Shaping a nanobody to a flavobacterial ferredoxin subunit

This site poses a mixed chemical problem: acidic side chains, exposed backbone and a few hydrophobic groups lie side by side, mostly on loops, and a binder must replace the water around them with suitable partners. The target is a Flavobacteriaceae protein annotated as the ferredoxin subunit of a nitrite reductase or ring-hydroxylating dioxygenase, possibly just one domain of it. Every structure and outcome here came from computational prediction, with nothing measured in an assay.

Target sequence: MKKLIIPFCFLLLSGCVDNTTIINNCFLNVYISGTINLNNPQFLNLQVPLGYASATIDGRDLLIIKSTSSYKAYDLECPEADCSDKMTFDGLKLICPCSKKEYNSLNGSPIDGEGCFALEYNVMQTNNSTLQITR

Starting nanobody: QVQLVESGGALVQPGGSLRLSCAASGFTVRLSRMRWYRQAPGKEREWVAGMVPLPGYTSYEDSVKGRFTISRDDARNTVYLQMNSLKPEDTAVYYCNVKLDGDYWGQGTQVTVSS

Predicted starting complex, target first:
């Protein structure tokens, strides 16, 4: 009876602390909730391998990328607030047009060093034609 | 309700200094992406400086680097733009901006650099 309590409580407490520090510290007050219909002509490129498309949800401009078995979504605002223009995408990297800083489209990481990551949104496919995009 | 109120704009001589303030309400400056823009007569609004929540991460348009400094006072929920070595080409209405679920703007404060 007493032997079961201590190890379980320690694991739960330790695990909870780390999850809050994964949040993108450069985008703390950014929240969206919306859906994308993959059958909309605007999003047909999301049905081809490595396809991508843009969307606006709750006033935020997003890049949506089809990976092998899922989708990724990134905010197009330059992560370091070093440009008023949206980032561009070359099929591999997100690029801030003013600073020329580049970000990996796999996880948003800055290619040339430390600093802000591109903001990734949560993407869940809720059926064959619908993506739910949230943060 | 998100509100931004700029103040501190004035007429100054070339080479002078000025500090602009942006008092914010309805959101927390420390947690936000704050920017300064400016608009000269007959020109498009242009970005001047930016600040992200991560400490020490600020950015500047090339023509103001080394002369302007963006900062914040978290206790007063206020953003500043310190402008040094002012030039006639810095003459503009200066706007504070926050990007949340969209862009929010203040009414602006006029800075005039003239002999």
């Amino acid at each position: 009876m007493k032997k079961l309590i201590i190890p379980f409580c320690f694991l739960l407490l330790s695990g909870c602390v780390d999850n809050t520090t994964i949040i993108n510290n450069c985008f703390l007050n950014v929240y969206i909730s919306g859906t994308i219909n993959l059958n909309n002509p605007q999003f047909l490129n999301l049905q081809v391998p490595l396809g991508y498309a843009s969307a606006t949800i709750d006033g935020r401009d997003l890049l949506i990328i089809k990976s092998t078995s899922s989708y990724k979504a990134y905010d197009l605002e330059c992560p370091e607030a070093d440009c008023s223009d949206k980032m561009t995408f070359d099929g591999l990297k997100l690029i801030c047009p003013c600073s020329k800083k580049e970000y990996n489209s796999l996880n948003g990481s800055p290619i040339d060093g430390e600093g802000c990551f591109a903001l990734e949104y949560n993407v869940m496919q809720t059926n064959n034609s619908t993506l739910q995009i949230t943060r | 309700q998100v509100q931004l109120v700029e103040s501190g704009g004035a007429l100054v001589q070339p080479g002078g200094s000025l500090r602009l303030s942006c008092a914010a309400s309805g959101f927390t400056v420390r947690l936000s992406r704050m920017r300064w823009y400016r608009q000269a007569p007959g020109k498009e609004r242009e970005w001047v400086a930016g600040m992200v929540p991560l400490p020490g991460y600020t950015s500047y348009e090339d023509s103001v680097k080394g002369r302007f400094t963006i900062s914040r006072d978290d206790a007063r929920n206020t953003v500043y733009l310190q402008m040094n070595s002012l030039k006639p080409e810095d003459t503009a209405v200066y706007y504070c901006n926050v990007k949340l679920d969209g862009d929010y703007w203040g009414q602006g404060t006029q800075v005039t650099v003239s002999s």

Numbering runs sequentially along each chain, without an antibody scheme. Residues belong to the nanobody unless identified as the target's. Each round was built on and compared with the current lead, initially the starting design.

Round 1. In Arg35→Tyr/Pro55→Ser, the CDR1 arginine had formed a salt bridge with target Glu77 and a hydrogen bond to the backbone of target Cys83, while the CDR2 proline had no steady contact. The pair was predicted to stabilize the complex and became the current lead. Tyr35 hydrogen-bonded to the same glutamate and packed against target Ala81, while Ser55 stayed clear. A ring offering both polar and nonpolar contact may suit this spot, though neither swap was isolated.

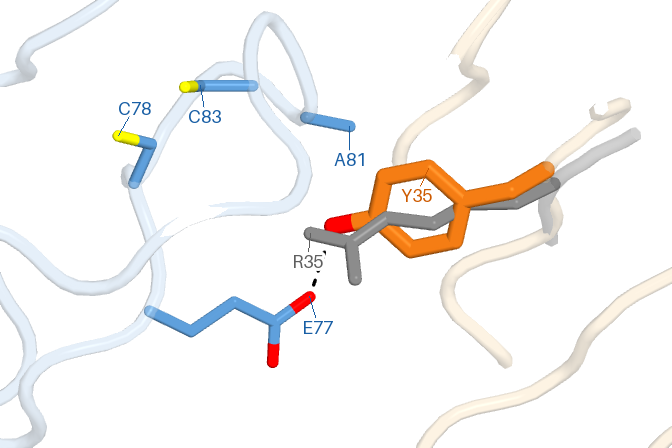
Arg35→Tyr near target Glu77, Cys78, Ala81 and Cys83, with the old side chain gray, the new one orange and the target's residues blue. Here and below, any dashes link polar atoms that lie close in one sampled model; the description keeps to bonds found in a majority of the models.

Round 2. Leu31→Val/Arg33→Leu changed two CDR1 residues. Leu31 had touched target Leu28 and Asn29; Arg33 had paired with target Glu77 and hydrogen-bonded to the backbone of target Cys26, Cys78 and Pro79. The variant came out far behind in the prediction, with no reliable docking arrangement. Leucine supplies neither charge nor side-chain donors, so losing the arginine's network was the likelier cause.

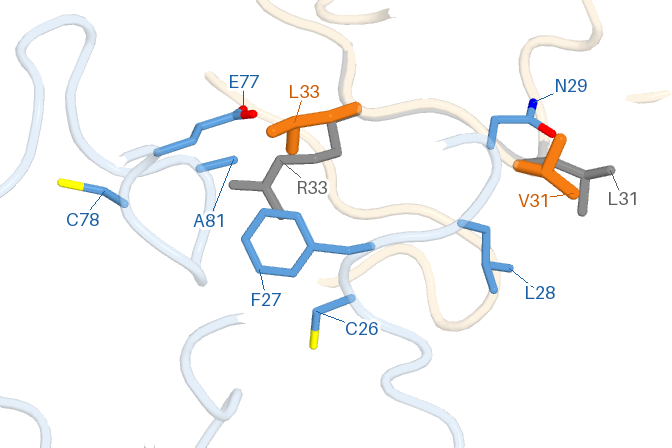
Leu31→Val/Arg33→Leu, overlaid on the earlier pose, near target Cys26, Leu28, Asn29 and Glu77.

Round 3. Gly50→Ile/Ser59→Lys altered CDR2, where the glycine had grazed target Ala81 and the serine had bonded to the backbone of target Glu80 and rested against target Asp82. A large destabilization was predicted, and the nanobody could not be placed with confidence. Lysine might seem suited to these acids, but either enlarged side chain could have crowded the loop.

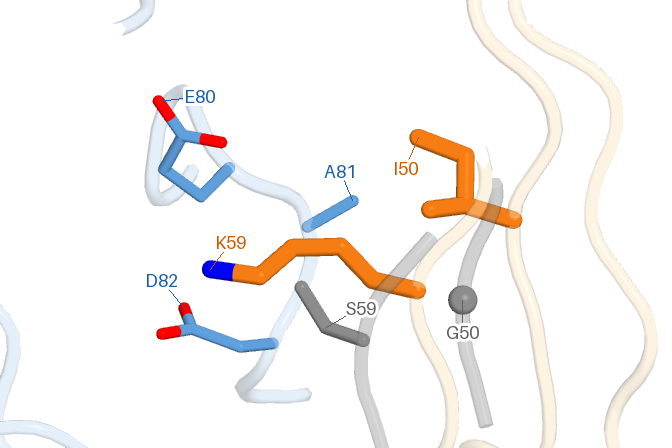
Gly50→Ile/Ser59→Lys beside target Glu80, Ala81 and Asp82.

Round 4. Tyr35→Arg/Leu100→Met replaced the tyrosine touching target Glu77 and Ala81, and a CDR3 leucine whose backbone had bonded to target Arg60. Predicted stability was essentially unchanged, so the current lead stayed. Arg35 now packed on target Ala81 and bonded to the backbone of target Asp82, while Met100 held no lasting contact. Gains along this acidic loop may have offset lost bonds to target Asn29 and Arg60.

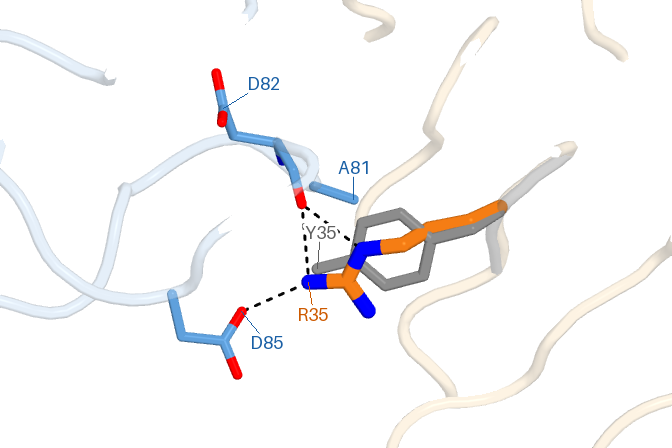
Tyr35→Arg near target Ala81, Asp82 and Asp85, with the old binder superposed on the new pose.

Round 5. Before Ser32→Tyr/Met51→Val, the CDR1 serine had hydrogen-bonded to target Asn29 and the CDR2 methionine had only brushed target Ala81. The prediction put this variant far behind. Tyr32 lay against the asparagine without bonding, Val51 remained marginal, and Leu31 lost its packing on target Leu28. The ring may have been too bulky, although the valine could also have disturbed CDR2.

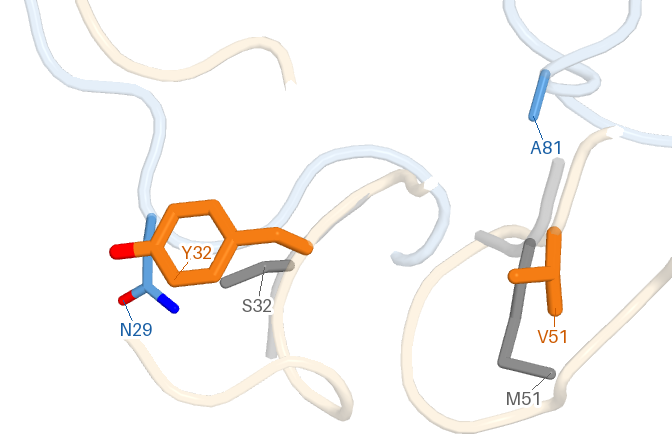
Ser32→Tyr/Met51→Val with target Asn29 and Ala81.

Round 6. Met51→Val/Leu54→Ser combined the same methionine swap, near target Ala81, with a change to the CDR2 leucine covering target Asn25 and Leu28. These swaps were predicted to destabilize the complex severely. Ser54 reached only the asparagine, plausibly giving up useful leucine-to-leucine packing. Val51 again made little contact, but its presence in both rounds left it under suspicion.

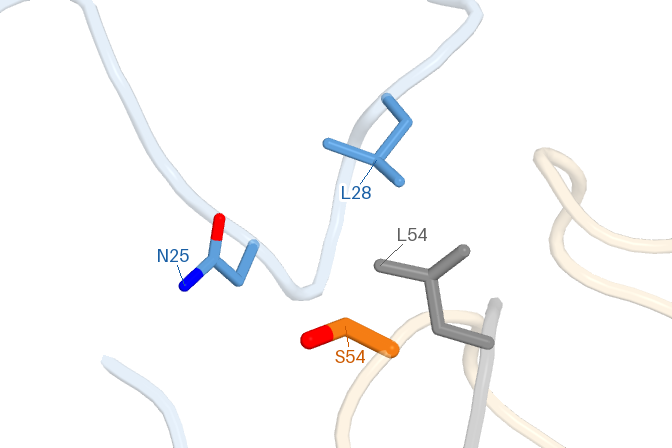
Leu54→Ser next to target Asn25 and Leu28.

Round 7. Ser59→Tyr/Asp101→Glu exchanged the serine lying against target Glu80 and Asp82, and a CDR3 aspartate at the fringe of target Asp58 and Gly59. The variant fell far behind in the prediction. No dependable pose emerged, leaving no contacts to explain it; tyrosine may simply have been too long for position 59.

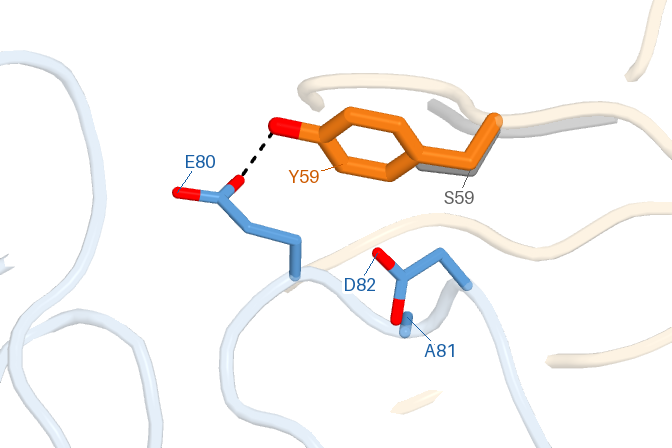
Ser59→Tyr beside target Glu80, Ala81 and Asp82.

Round 8. Ser32→Arg/Leu54→Val revisited the serine bonded to target Asn29 and the leucine packed on target Asn25 and Leu28. The complex was predicted to be much less stable. Arg32 bonded to the backbone of target Asn29, but Leu31 lost its bond to that residue, and Val54 kept only target Leu28. A longer residue at 32 and a shorter one at 54 probably fitted this loop less closely.

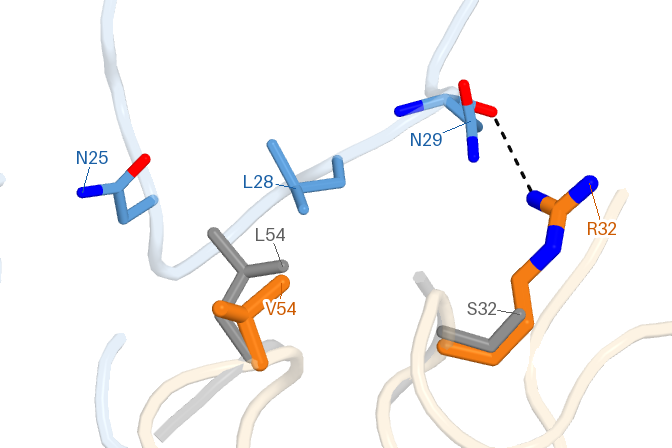
Ser32→Arg/Leu54→Val along target Asn25, Leu28 and Asn29.

Round 9. Arg33→His/Val52→Ala changed the arginine linking both target loops and a CDR2 valine packed against target Cys26 and Glu80. It came out a long way behind in the prediction. His33 retained bonds to the backbone of target Cys26 and Pro79, but lost the target Cys78 bond and Glu77 salt bridge. Ala52 no longer reached target Cys26. Shorter side chains, and a largely neutral histidine, apparently did only part of the job.

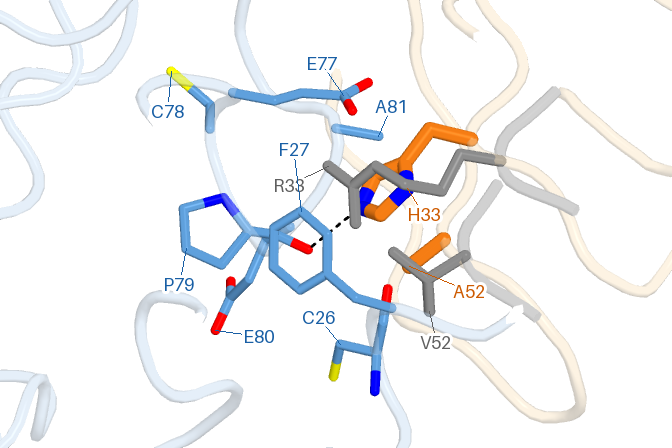
Arg33→His/Val52→Ala among target Cys26, Glu77, Cys78, Pro79 and Glu80.

Round 10. Leu31→Phe/Leu100→Tyr put aromatics in place of one leucine contacting target Leu28 and Asn29 and another bonded through its backbone to target Arg60. The swaps were predicted to destabilize the complex. Phe31 merely skimmed its neighbours, Tyr100 found no steady partner, and Ser32 let go of target Asn29. The extra bulk seemed to buy no packing.

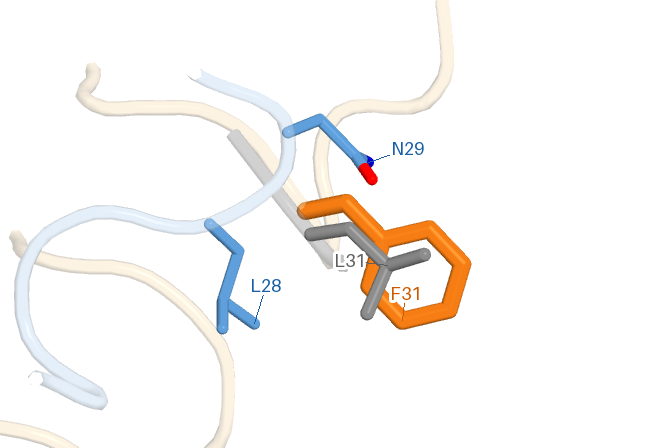
Leu31→Phe beside target Leu28 and Asn29.

Round 11. Arg33→Tyr/Gly50→Met replaced the arginine paired with target Glu77 and the glycine just touching target Ala81. Predicted stability dropped steeply, and no trustworthy pose was found. One hydroxyl probably could not replace the arginine's several donors, and methionine may have lacked room.

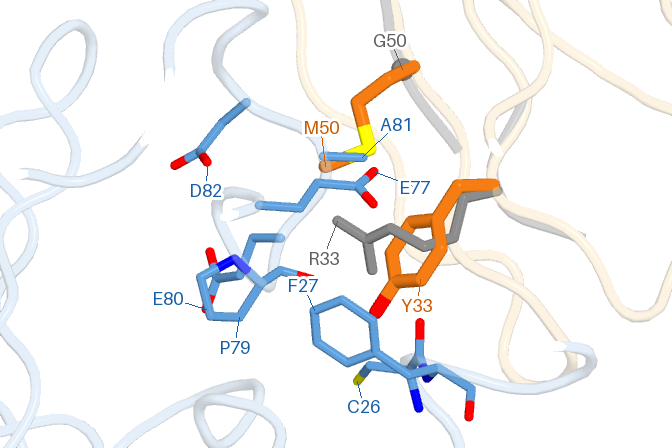
Arg33→Tyr/Gly50→Met, overlaid on the earlier pose, near target Cys26, Glu77, Pro79 and Ala81.

Round 12. With Leu31→Asp/Asp101→Pro, the outgoing leucine had contacted target Leu28 and Asn29, and the outgoing aspartate had skirted target Asp58 and Gly59. This design came out behind in the prediction. Asp31 still touched target Leu28 but lost the backbone bond to target Asn29. Pro101 made only glancing contacts, and its rigidity may explain why Leu100 released target Arg60.

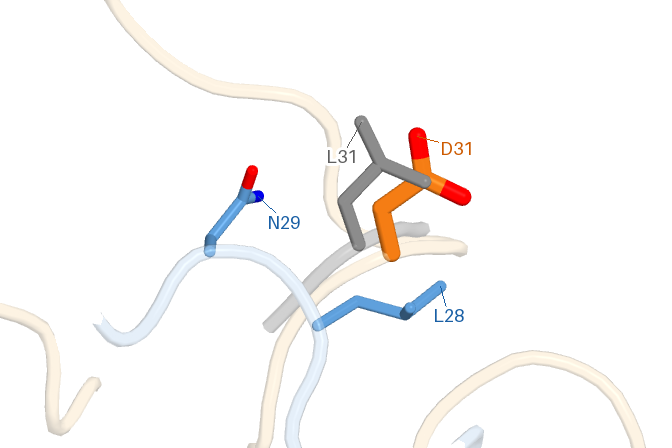
Leu31→Asp beside target Leu28 and Asn29.

Round 13. Arg33→Ile/Met51→Phe removed the arginine's side chain from target Glu77 and the surrounding backbone, and replaced the methionine bordering target Ala81. Strong destabilization was predicted, with no convincing placement of the nanobody. Isoleucine would leave those oxygens without donors, consistent with the other swaps at 33, though the phenylalanine may have contributed.

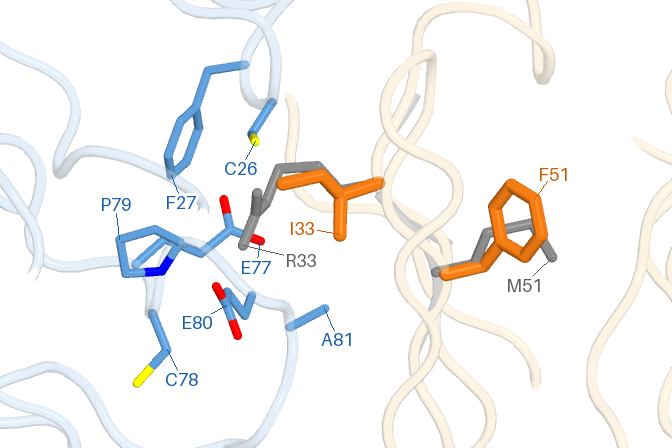
Arg33→Ile/Met51→Phe near target Cys26, Glu77, Cys78, Pro79 and Ala81.

Round 14. Ser59→His/Leu100→Asp changed the serine contacting target Glu80 and Asp82 and the leucine bonded to target Arg60. The variant came out ahead in the prediction and took over as the current lead. His59 bonded to both backbone and side chain of target Glu80, packing against it and target Asp82; its compact ring may fit where lysine and tyrosine would not. CDR3 also rearranged: Asp100 touched target Asn29, Asp101 formed a backbone-to-backbone bond with it, and the Lys99 backbone engaged target Arg60. Either change could have helped.

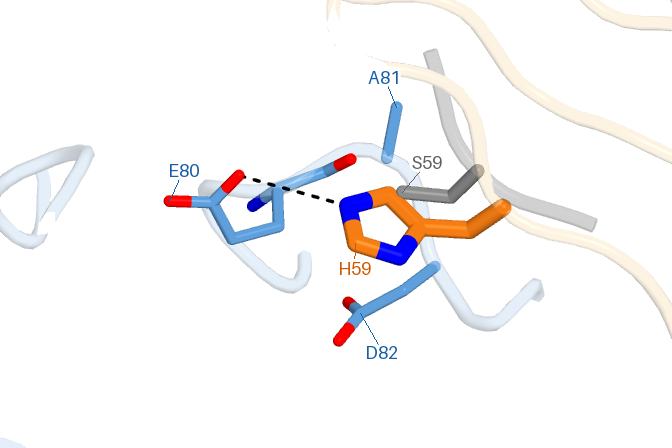
Ser59→His beside target Glu80, Ala81 and Asp82.

Round 15. Tyr35→Arg/His59→Ser restored two starting residues, replacing the tyrosine bonded to target Glu77 and the histidine bonded to target Glu80. This was predicted to destabilize the complex greatly. Arg35 regained its salt bridge, but Ser59 hardly reached the acidic loop, and Asp101 lost its bond to target Asn29. Since Arg35 had been tolerated in round 4, the histidine's removal was the more probable cause.

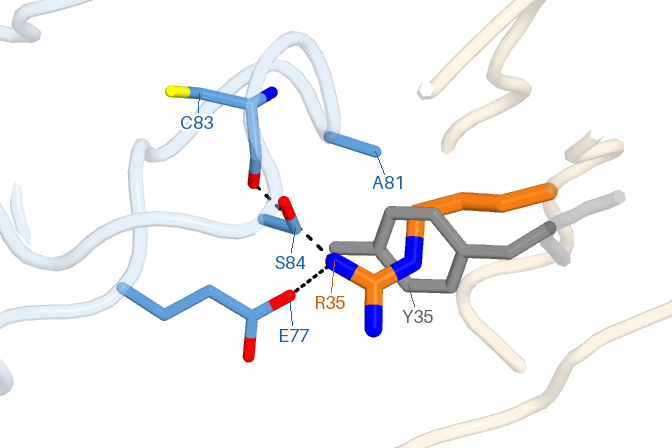
Tyr35→Arg near target Glu77, Ala81, Cys83 and Ser84.

Round 16. Gly50→Ala/Tyr57→Gly involved two CDR2 residues in faint contact with target Ala81 and Glu80, respectively. The prediction left the pair far behind. Ala50 packed on target Ala81, Gly57 touched nothing consistently, and Asp100 gained a bond to target Asn29. These contacts did not explain the loss; a strained or overly flexible CDR2 was one possibility.

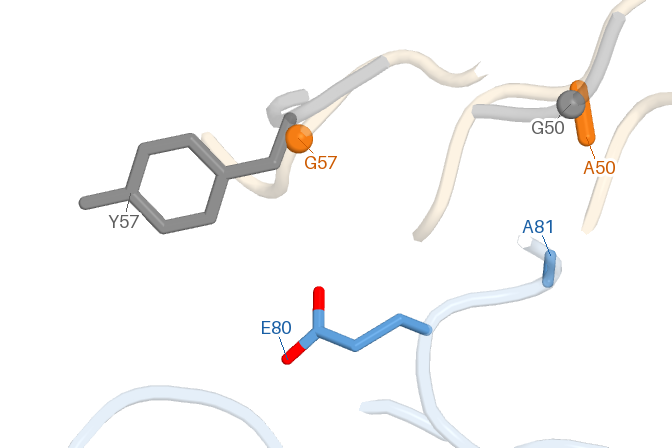
Gly50→Ala/Tyr57→Gly with target Glu80 and Ala81.

Round 17. Gly56→Ala/Asp101→Asn changed a CDR2 glycine with no steady contact and the aspartate whose backbone had bonded to target Asn29. Together they were predicted to stabilize the complex, and both were kept. Asn101 hydrogen-bonded to the backbone of target Asn29 and Tyr31, plausibly because an amide can donate bonds that a carboxylate cannot. Ala56 remained off the interface but may have steadied CDR2, where Val52 and Tyr57 now packed on target Cys26.

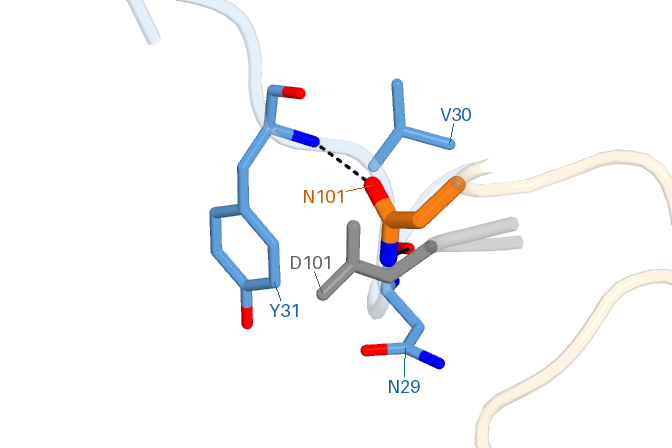
Asp101→Asn along target Asn29, Val30 and Tyr31.

The round 17 design was the best overall. It carried Arg35→Tyr/Pro55→Ser/Gly56→Ala/Ser59→His/Leu100→Asp/Asp101→Asn and came out far ahead of the start in the prediction, with a confidently modelled interface.

Final nanobody: QVQLVESGGALVQPGGSLRLSCAASGFTVRLSRMYWYRQAPGKEREWVAGMVPLSAYTHYEDSVKGRFTISRDDARNTVYLQMNSLKPEDTAVYYCNVKDNGDYWGQGTQVTVSS

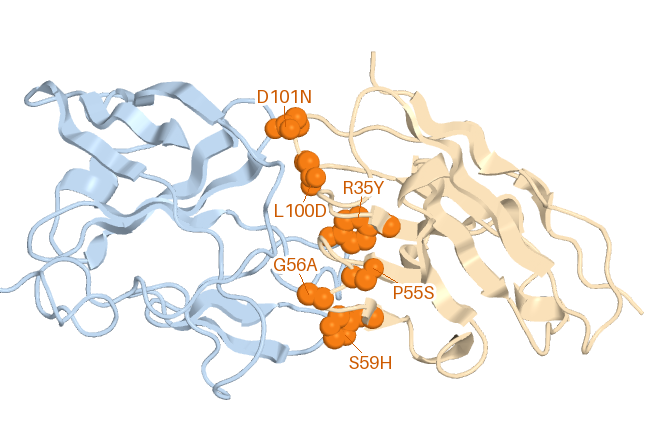
The whole final complex, with the target pale blue, the binder pale orange and side chains that differ from the start as orange spheres.

For this target, the predictions favored hydrogen-bond donors matched to acids and exposed backbone, edged by hydrophobic packing, although paired swaps made each residue's share an inference. Arg33 appeared central, joining target Glu77 to backbone oxygens on both loops. The preferred partners around it were Tyr35 for target Glu77 and Ala81, His59 for target Glu80 and Asp82, and Asn101 for the backbone of target Asn29 and Tyr31. Leu31, Val52, Pro53, Leu54 and Tyr57 covered target Cys26 and Leu28 between them, while framework Tyr37 and Trp47 packed on target Ser84. Backbone at 99 and 100 held target Arg60, though Asp100 sat close to the like-charged target Glu77.

The predictions argued against replacing Arg33 or Leu31, enlarging Gly50 or Ser32, changing Met51, trimming Val52, Leu54 or Tyr57, and placing long side chains at 59. They favored donors with the right reach over simply adding positive charge or bulk.